Shaping a nanobody to the strand surface of MinC

A surface built mostly of β-strands poses a chemical problem: a binder must cover greasy side chains while finding partners for the charges and backbone groups among them. This site on the septum site-determining protein MinC, from Pseudomonadota, has such a mixture, bordered by loops and a helix. All structures here are computed, and every statement about binding is a prediction drawn from a modeled interface, with nothing measured.

The target sequence is AASGGLMLKAPLRSGKAIVHPDGDVIVLGSVASGSEIIAAGSIHVYGTLRGRASAGALGNRGARIFCRKNEAELLAVDGWYVTAEEMEGVSRGKPVQAFLDGDALRVSTLS

The starting nanobody, of 113 residues, is QVQLVESGGGLVQPGRSLRLSCAASGYISDIYLAAWYRQAPGKQRELVASIITNGFTLYADSVKGRFTISRDNGKNTVYLQMNSLKPEDTAVYYCNVRRYDYWGQGTQVTVSS

Co-folded model of the target and the binder:
């Protein structure tokens, strides 16, 4: 199979998990609550992200998570994470990126 | 402050196995991701395996199929089972946990004839 990112051309439904150890994951759709994406690279969700996303899970501190609407239960890059409670009122419901800034996970709005 | 303590390193011949353990010297709450890193002389520290709270694991290509990371949820302990060891696995092995970025002091693994 060709190397590179994994592209899902449908929503990731509740109870499903994607573990991609070889690169990026791209979801052309939403990610349901109770689901999880774990990638060695970056994660791109072209929809609402309601589940959990963990990018850079094999030490890629430069990985990022992008989504069109942040309803995530947890966002992580290289194991540094923020929870829904910690994101309340700032980045919830907005298009965002999540990335490491030093040893802190930042979640900022994509204008 | 909590310190992690690695154990189980040693000198072994190629093809042999070792099991590393990583235990906390104090209380660690809620670990999302735990990882084993290694650093060979003159090299940068590299991640070799990680395990996430829900049990999913990821491995560097250089160790895939030979190493297994695991954790004991009740003991807050992380393990690395290293099979079919090769001389290029020689390094100081460190465990690390997020979210609080705790590190151990390391345990030496030497694979030599």
């Amino acid at each position: 199979a060709a190397s590179g990112g994994l592209m899902l051309k449908a929503p990731l439904r509740s109870g499903k998990a994607i573990v991609h150890p070889d690169g990026d994951v791209i979801v052309l759709g939403s990610v349901a609550s109770g689901s999880e994406i774990i990638a060695a690279g970056s994660i791109h969700v072209y929809g609402t992200l309601r589940g959990r996303a963990s990018a850079g899970a094999l030490g890629n501190r430069g990985a990022r998570i992008f989504c069109r609407k942040n309803e995530a239960e947890l966002l992580a890059v290289d194991g540094w994470y923020v929870t829904a409670e910690e994101m309340e009122g700032v980045s919830r419901g907005k298009p965002v990126q999540a990335f490491l800034d030093g040893d802190a996970l930042r979640v900022s709005t994509l204008s | 402050q909590v310190q992690l303590v690695e154990s189980g390193g040693g000198l072994v011949q190629p093809g042999r196995s070792l099991r590393l353990s990583c235990a906390a010297s104090g209380y660690i709450s809620d670990i999302y991701l735990a990882a084993w890193y290694r650093q060979a002389p003159g090299k940068q520290r590299e991640l070799v395996a990680s395990i996430i709270t829900n049990g999913f694991t990821l491995y560097a290509d250089s160790v895939k199929g030979r190493f297994t990371i695991s954790r004991d949820n009740g003991k807050n302990t992380v393990y690395l089972q290293m099979n079919s060891l090769k001389p290029e696995d020689t390094a100081v092995y460190y465990c690390n946990v997020r979210r609080y970025d705790y590190w151990g002091q390391g345990t030496q693994v030497t694979v030599s004839s």

Residues are numbered sequentially along each chain, without an antibody numbering scheme. The binder meets the target mainly through its loops CDR1, CDR2 and CDR3. Each round makes substitutions in the best design so far, initially the starting nanobody, and is judged against it.

Round 1 makes F56D in CDR2, where the binder's Phe56 rests on target Ala17, Val19 and Ile38. The variant's predicted binding falls far below that of the starting design, and no reliable bound arrangement emerges. A carboxylate is costly to strip of water, and this nonpolar patch probably offers nothing in return.

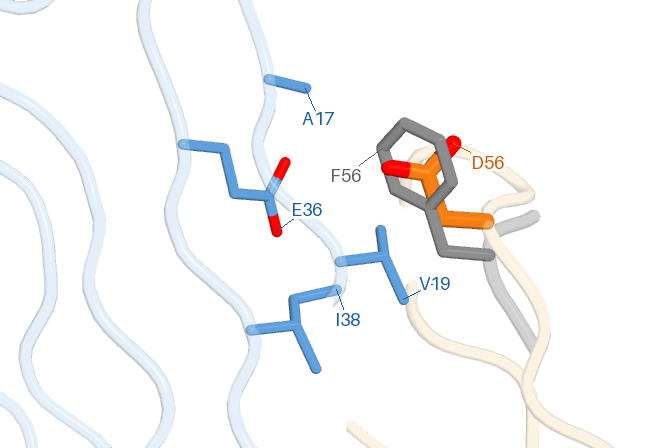
F56D near target Ala17, Val19, Glu36 and Ile38, with the old side chain gray, the new one orange and target residues blue. Each close-up shows one of several predicted models, with close polar atoms joined by dashes; the text counts only contacts that most of the models share.

Round 2 pairs F56R with L58R, replacing the same ring and a CDR2 leucine that touches target Pro21, Ala57 and Leu58. Following these substitutions, the target is expected to be bound far less well. The complex cannot be modeled with confidence. Both arginines bring charge to nonpolar surface, though their effects cannot be separated.

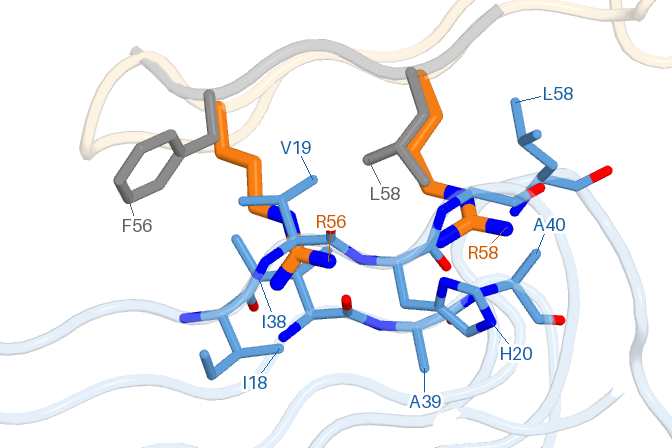
F56R and L58R laid onto the earlier pose, near target Val19, Pro21, Ile38 and Leu58.

Round 3 combines Y32W and R98K. In CDR1, Tyr32 hydrogen-bonds to target Glu36 and lies against Ser54, Leu74, Ala76 and Tyr81. In CDR3, Arg98 engages target Asp78 by salt bridge and backbone hydrogen bond, and touches Gly79 and Trp80. With both changes, predicted binding appears greatly diminished, and the placement is uncertain. Losing either the hydroxyl or the guanidinium group could be responsible.

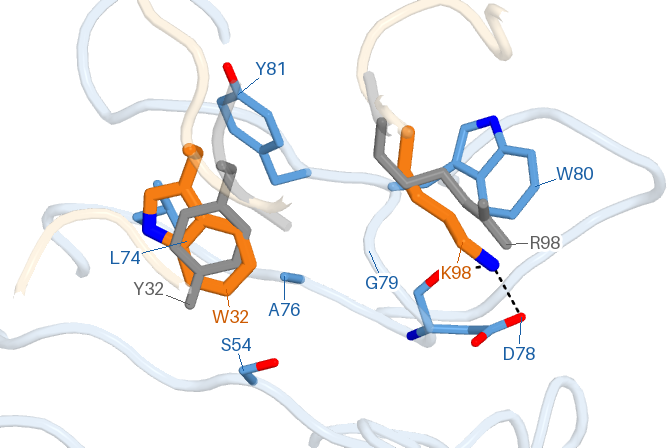
Y32W and R98K near target Leu74, Asp78, Trp80 and Tyr81.

Round 4 makes F56V and D101F, altering the ring over target Val19 and Ile38 and a CDR3 aspartate that touches target Trp80. There is reason to expect much weaker binding, and no dependable pose is found. Valine may be too short to cover the patch, but D101F could also contribute.

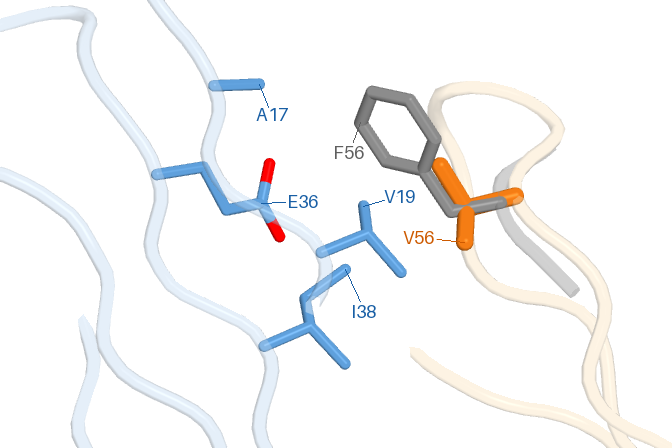
F56V near target Ala17, Val19, Glu36 and Ile38.

Round 5 makes L33A and R99Y. The binder's Leu33, in CDR1, touches target Gly79, while Arg99, in CDR3, lies on target Tyr81 and forms a salt bridge with Glu86. In prediction, the variant underperforms the starting design by a wide margin. Without a trustworthy pose, reduced packing and the lost ion pair remain only possible causes.

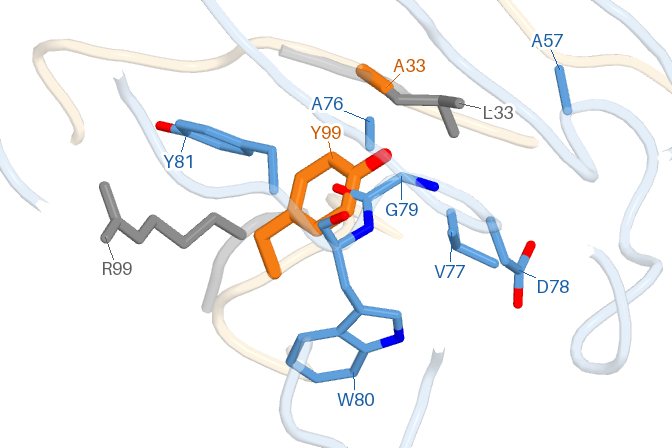
L33A and R99Y laid onto the earlier pose, near target Ala76, Gly79, Trp80 and Tyr81.

Round 6 makes L33F, at the leucine beside target Gly79, and S50R, at a CDR2 serine that hydrogen-bonds to the backbone of target Ala57. The target is predicted to be bound better, and both substitutions are carried forward. Phe33 spreads over target Ser54, Leu74, Ala76, Gly79 and Tyr81, taking over some contacts from the binder's Tyr32. Arg50 keeps the Ala57 bond and reaches both the backbone and the carboxylate of target Asp78. Broader packing and the new salt bridge may each help.

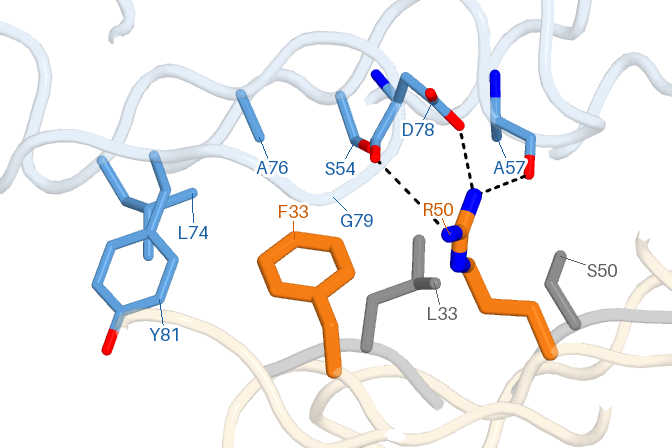
L33F and S50R near target Ala57, Ala76, Asp78, Gly79 and Tyr81.

Round 7 makes R98Q. The binder's Arg98 now hydrogen-bonds to the backbone of target Asp78 and lies along Gly79 and Trp80. In the presence of glutamine, modeled binding appears diminished, so arginine stays. Gln98 only grazes target Tyr81, suggesting that the shorter, neutral side chain cannot hold this stretch of the target.

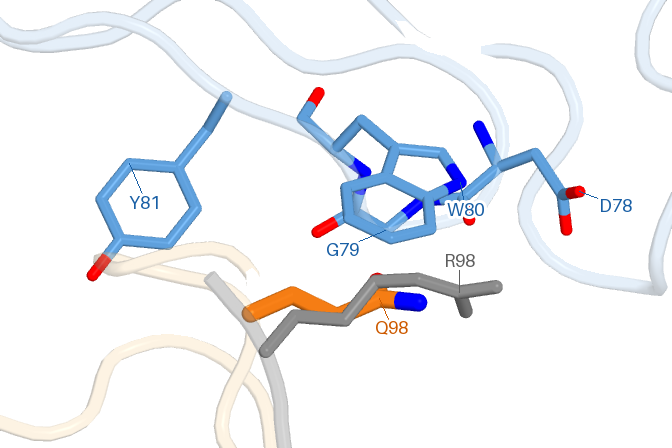
R98Q near target Asp78, Gly79, Trp80 and Tyr81.

Round 8 joins I52F, at a CDR2 isoleucine touching target Ile38, with R99N, at the arginine contacting target Tyr81 and Glu86. There is reason to expect far stronger binding, and this becomes the best design so far. Phe52 covers target Ser54 as well as Ile38. Asn99 settles against target Gly79 and Trp80, with a main-chain hydrogen bond to Gly79. The binder's Tyr32 regains target Glu36 and Ser54, while Phe33 gives up several contacts. The interface seems to resettle as a whole, so neither substitution can take sole credit.

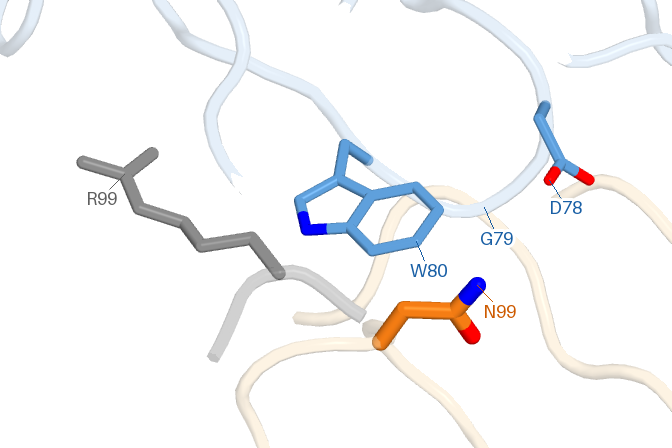
R99N near target Asp78, Gly79 and Trp80, with the old binder laid onto the new pose.

Round 9 makes L58E and Y100F. The binder's Leu58 touches target Pro21, Ala57 and Leu58, and Tyr100, in CDR3, rests on target Trp80. The variant's predicted binding falls far short of the best design so far. Glu58 gains a hydrogen bond to the backbone of target Leu58 but leaves Pro21, and Phe100 holds no steady contact. Charge on a nonpolar patch and a loosened CDR3 are both plausible costs.

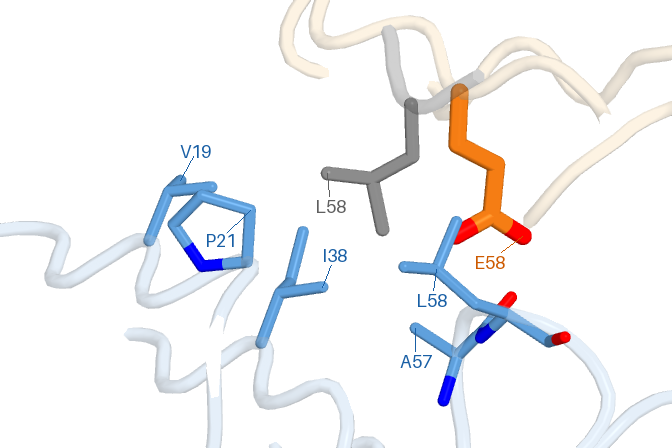
L58E near target Pro21, Ala57 and Leu58.

Round 10 makes F33L alone, restoring leucine where the ring touches target Gly79 and Tyr81. The target is expected to be bound less well, and phenylalanine is kept. Leu33 touches the same residues, so the contacts do not explain the difference; a flat ring may simply fit more closely.

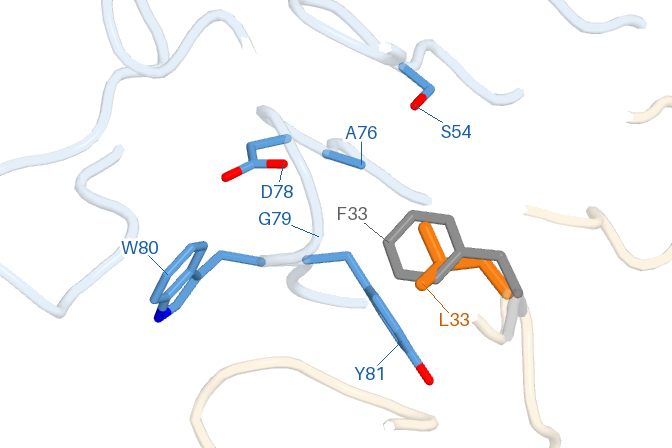
F33L near target Ala76, Gly79 and Tyr81.

Round 11 makes N54S in CDR2, where the binder's Asn54 hydrogen-bonds to target Glu36. With serine present, predicted binding appears enhanced, and the substitution is carried forward. The bond to Glu36 persists, leaving no changed contact to account for the gain. A compact hydroxyl may make that bond with less strain.

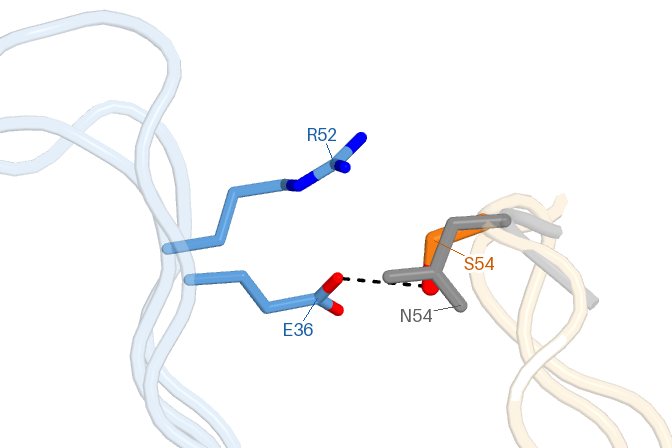
N54S near target Glu36 and Arg52.

Round 12 combines R50S and N99Y. The binder's Arg50 holds target Ala57 and Asp78, and Asn99 sits against target Gly79 and Trp80. There is reason to expect weaker binding. Ser50 keeps only the Ala57 bond, and Tyr99 merely brushes target Tyr81. The binder's Arg98 takes up the salt bridge to Asp78, apparently without making up for the losses.

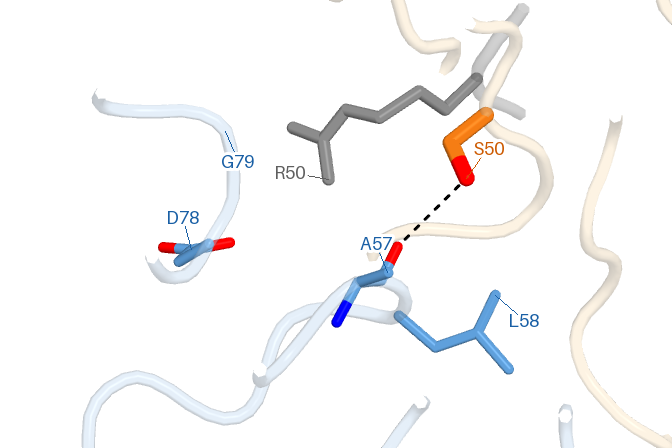
R50S near target Ala57, Leu58, Asp78 and Gly79.

Round 13 makes Y32K and Y100F. The binder's Tyr32 now spans target Glu36, Arg52, Ser54, Leu74, Ala76 and Tyr81, hydrogen-bonding to Glu36 and, through its backbone, to Tyr81. Tyr100 lies on target Trp80 and bonds to the Tyr81 backbone. The variant is predicted to underperform the best design so far severely. Lys32 retains only Leu74 and Tyr81, forming no salt bridge with Glu36. Phe100 lies along target Asp78, Gly79 and Trp80 without the hydrogen bond. Either tyrosine's combination of ring and hydroxyl may be missed.

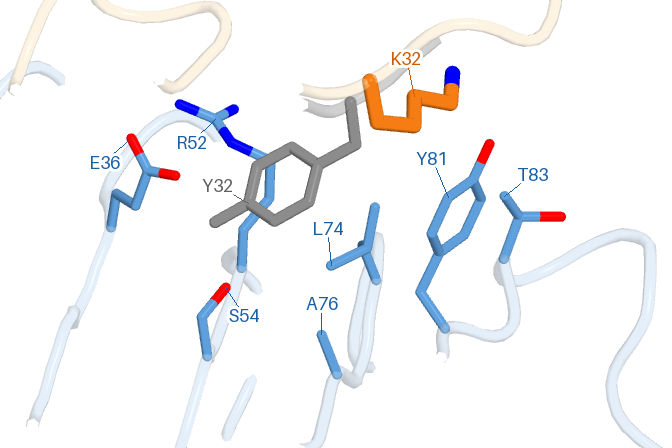
Y32K near target Glu36, Arg52, Leu74 and Tyr81.

Round 14 makes R98M and N99D. In this design the binder's Arg98 lies on target Tyr81, bonds to its backbone and pairs with Glu86, while Asn99 holds target Gly79 and Trp80. Following these substitutions, the target is expected to be bound far more weakly. Met98 scarcely reaches Gly79, Asp99 keeps only Trp80, and CDR1 loses its backbone bonds to Tyr81. Removing a positive charge and adding a negative one probably suits this acidic region poorly.

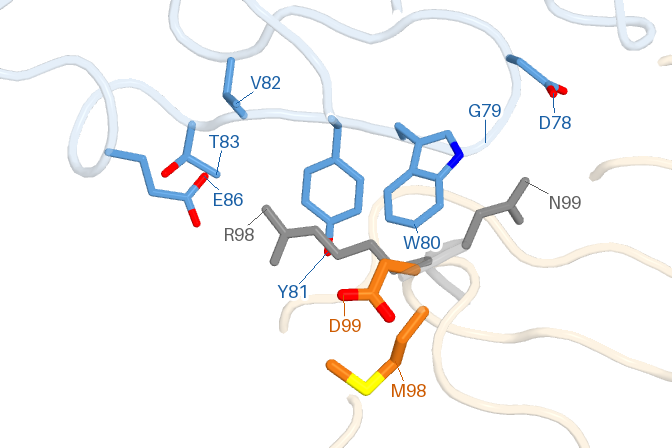
R98M and N99D near target Asp78, Gly79, Trp80, Tyr81 and Glu86.

Round 15 pairs F33W, at the ring on target Gly79 and Tyr81, with S54D, at the binder serine bonded to target Glu36. In their presence, modeled binding appears diminished. Trp33 finds no additional partners. Asp54 forms a salt bridge with target Arg52 but sits close to Glu36, so repulsion in place of a hydrogen bond may outweigh the new ion pair.

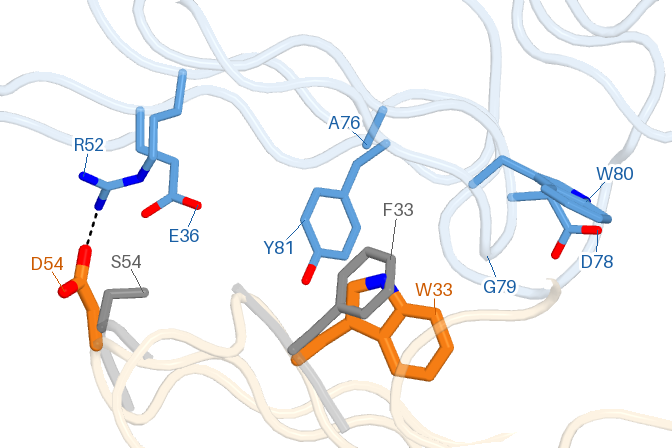
F33W and S54D near target Glu36, Arg52, Gly79 and Tyr81.

Round 16 makes F33L, again beside target Gly79 and Tyr81, together with Y59A, at a CDR2 tyrosine that only skims target Leu58. There is reason to expect weaker binding. Both positions keep their partners, though the binder's Tyr32 loses its packing against target Glu36. Since F33L alone is already unfavorable, this says little about Tyr59.

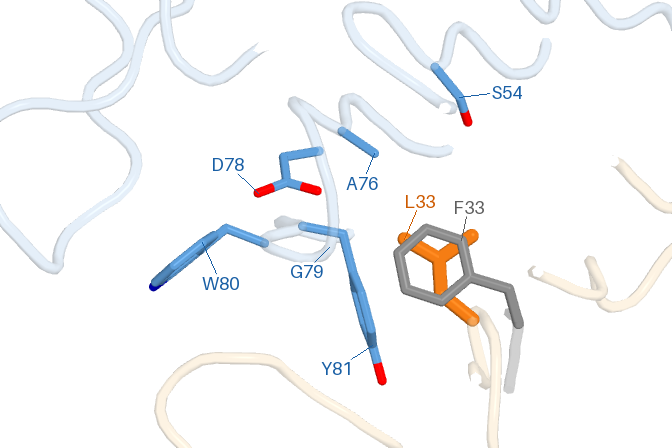
F33L near target Ala76, Gly79, Trp80 and Tyr81.

Round 17 makes F52G and L58I. The binder's Phe52 covers target Ile38 and Ser54, and its Leu58 touches target Ala57 and Leu58. The variant's computed binding trails the best design so far by a long way. Ile58 keeps those partners and adds target Pro21, but Gly52 leaves both of its own, and the binder's Tyr32 lets go of target Glu36 and Arg52. The missing ring is the likelier cause, though it is not isolated.

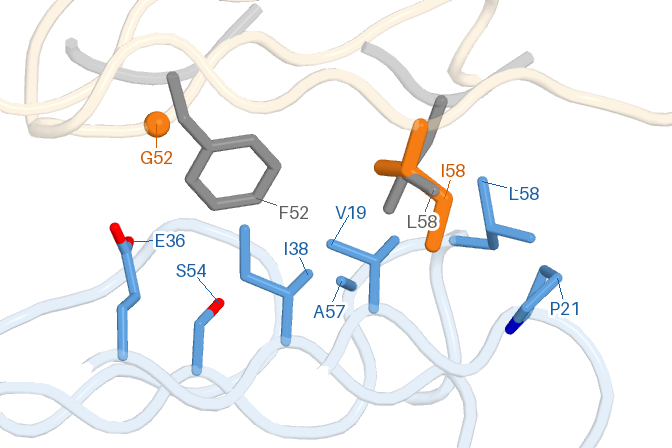
F52G and L58I near target Pro21, Ile38, Ser54, Ala57 and Leu58.

Round 18 combines Y32W, at the tyrosine reaching from target Glu36 to Tyr81, with F52I, at the ring on target Ile38 and Ser54. The target is predicted to be bound much less well. Trp32 makes only glancing contact with Tyr81, and Ile52 keeps just Ile38. The bulkier indole seems unable to take the tyrosine's place, and reduced cover from position 52 may add to the loss.

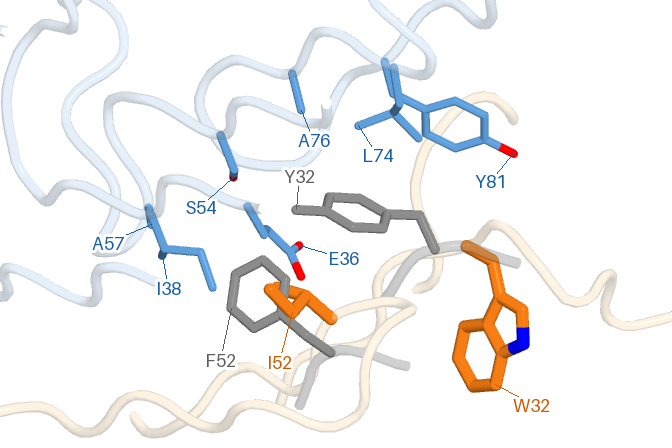
Y32W and F52I near target Glu36, Ile38, Ser54 and Tyr81.

Round 19 makes F33L and F56L, replacing the rings on target Gly79 and Tyr81 and on target Ala17, Val19 and Ile38. With both leucines, predicted binding appears greatly diminished. Leu33 shifts from Gly79 to target Ala76, Leu56 misses Ala17, and the binder's Tyr32 loses several contacts. The drop exceeds that for F33L alone, suggesting that position 56 needs more than a merely nonpolar side chain.

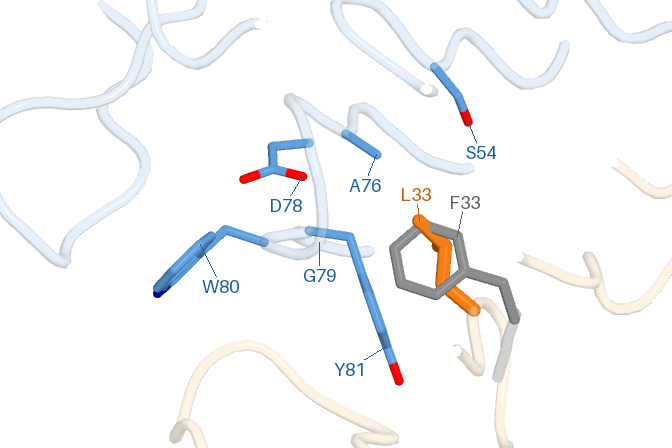
F33L near target Ser54, Ala76, Gly79 and Tyr81.

The best design overall comes from round 11 and carries L33F, S50R, I52F, N54S and R99N. Its interface is modeled with confidence, and its predicted binding is far better than that of the starting nanobody.

Its sequence is QVQLVESGGGLVQPGRSLRLSCAASGYISDIYFAAWYRQAPGKQRELVARIFTSGFTLYADSVKGRFTISRDNGKNTVYLQMNSLKPEDTAVYYCNVRNYDYWGQGTQVTVSS

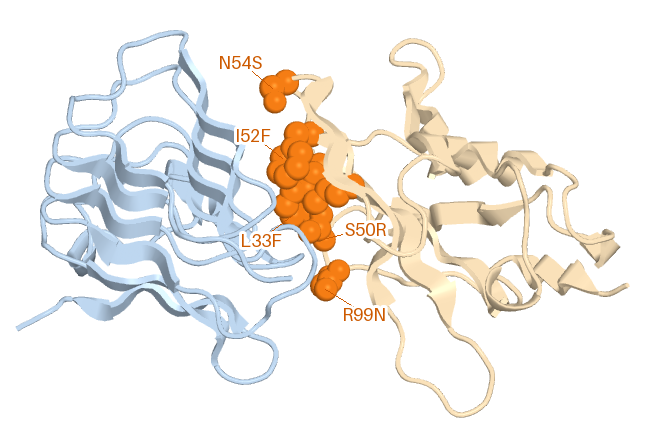
The final complex, with the target pale blue, the binder pale orange and side chains that differ from the start as orange spheres.

The predictions favor a binder that lays aromatic rings across this surface: Phe56 on target Ala17, Val19 and Ile38, Phe52 on target Ile38 and Ser54, and Phe33 on target Gly79 and Tyr81. The binder's Tyr32 has the broadest reach, packing across the strands while bonding to target Glu36. Binder position 58 appears suited to a nonpolar side chain beside target Ala57 and Leu58.

Around these, the predictions favor well-placed polar groups: a small neutral donor at binder position 54 for target Glu36, Arg50 for target Asp78, and Arg98 for target Tyr81 and Glu86. The binder's Asn99 and Tyr100 rest on target Trp80 and bond to the neighboring backbone. The models argue against charge on the nonpolar patches, acids near the target's acids, smaller side chains in place of the rings, and tryptophan at binder position 32. The evidence is most direct for binder positions 33, 54, 56 and 98, each changed alone, while the other preferences are inferred from paired substitutions.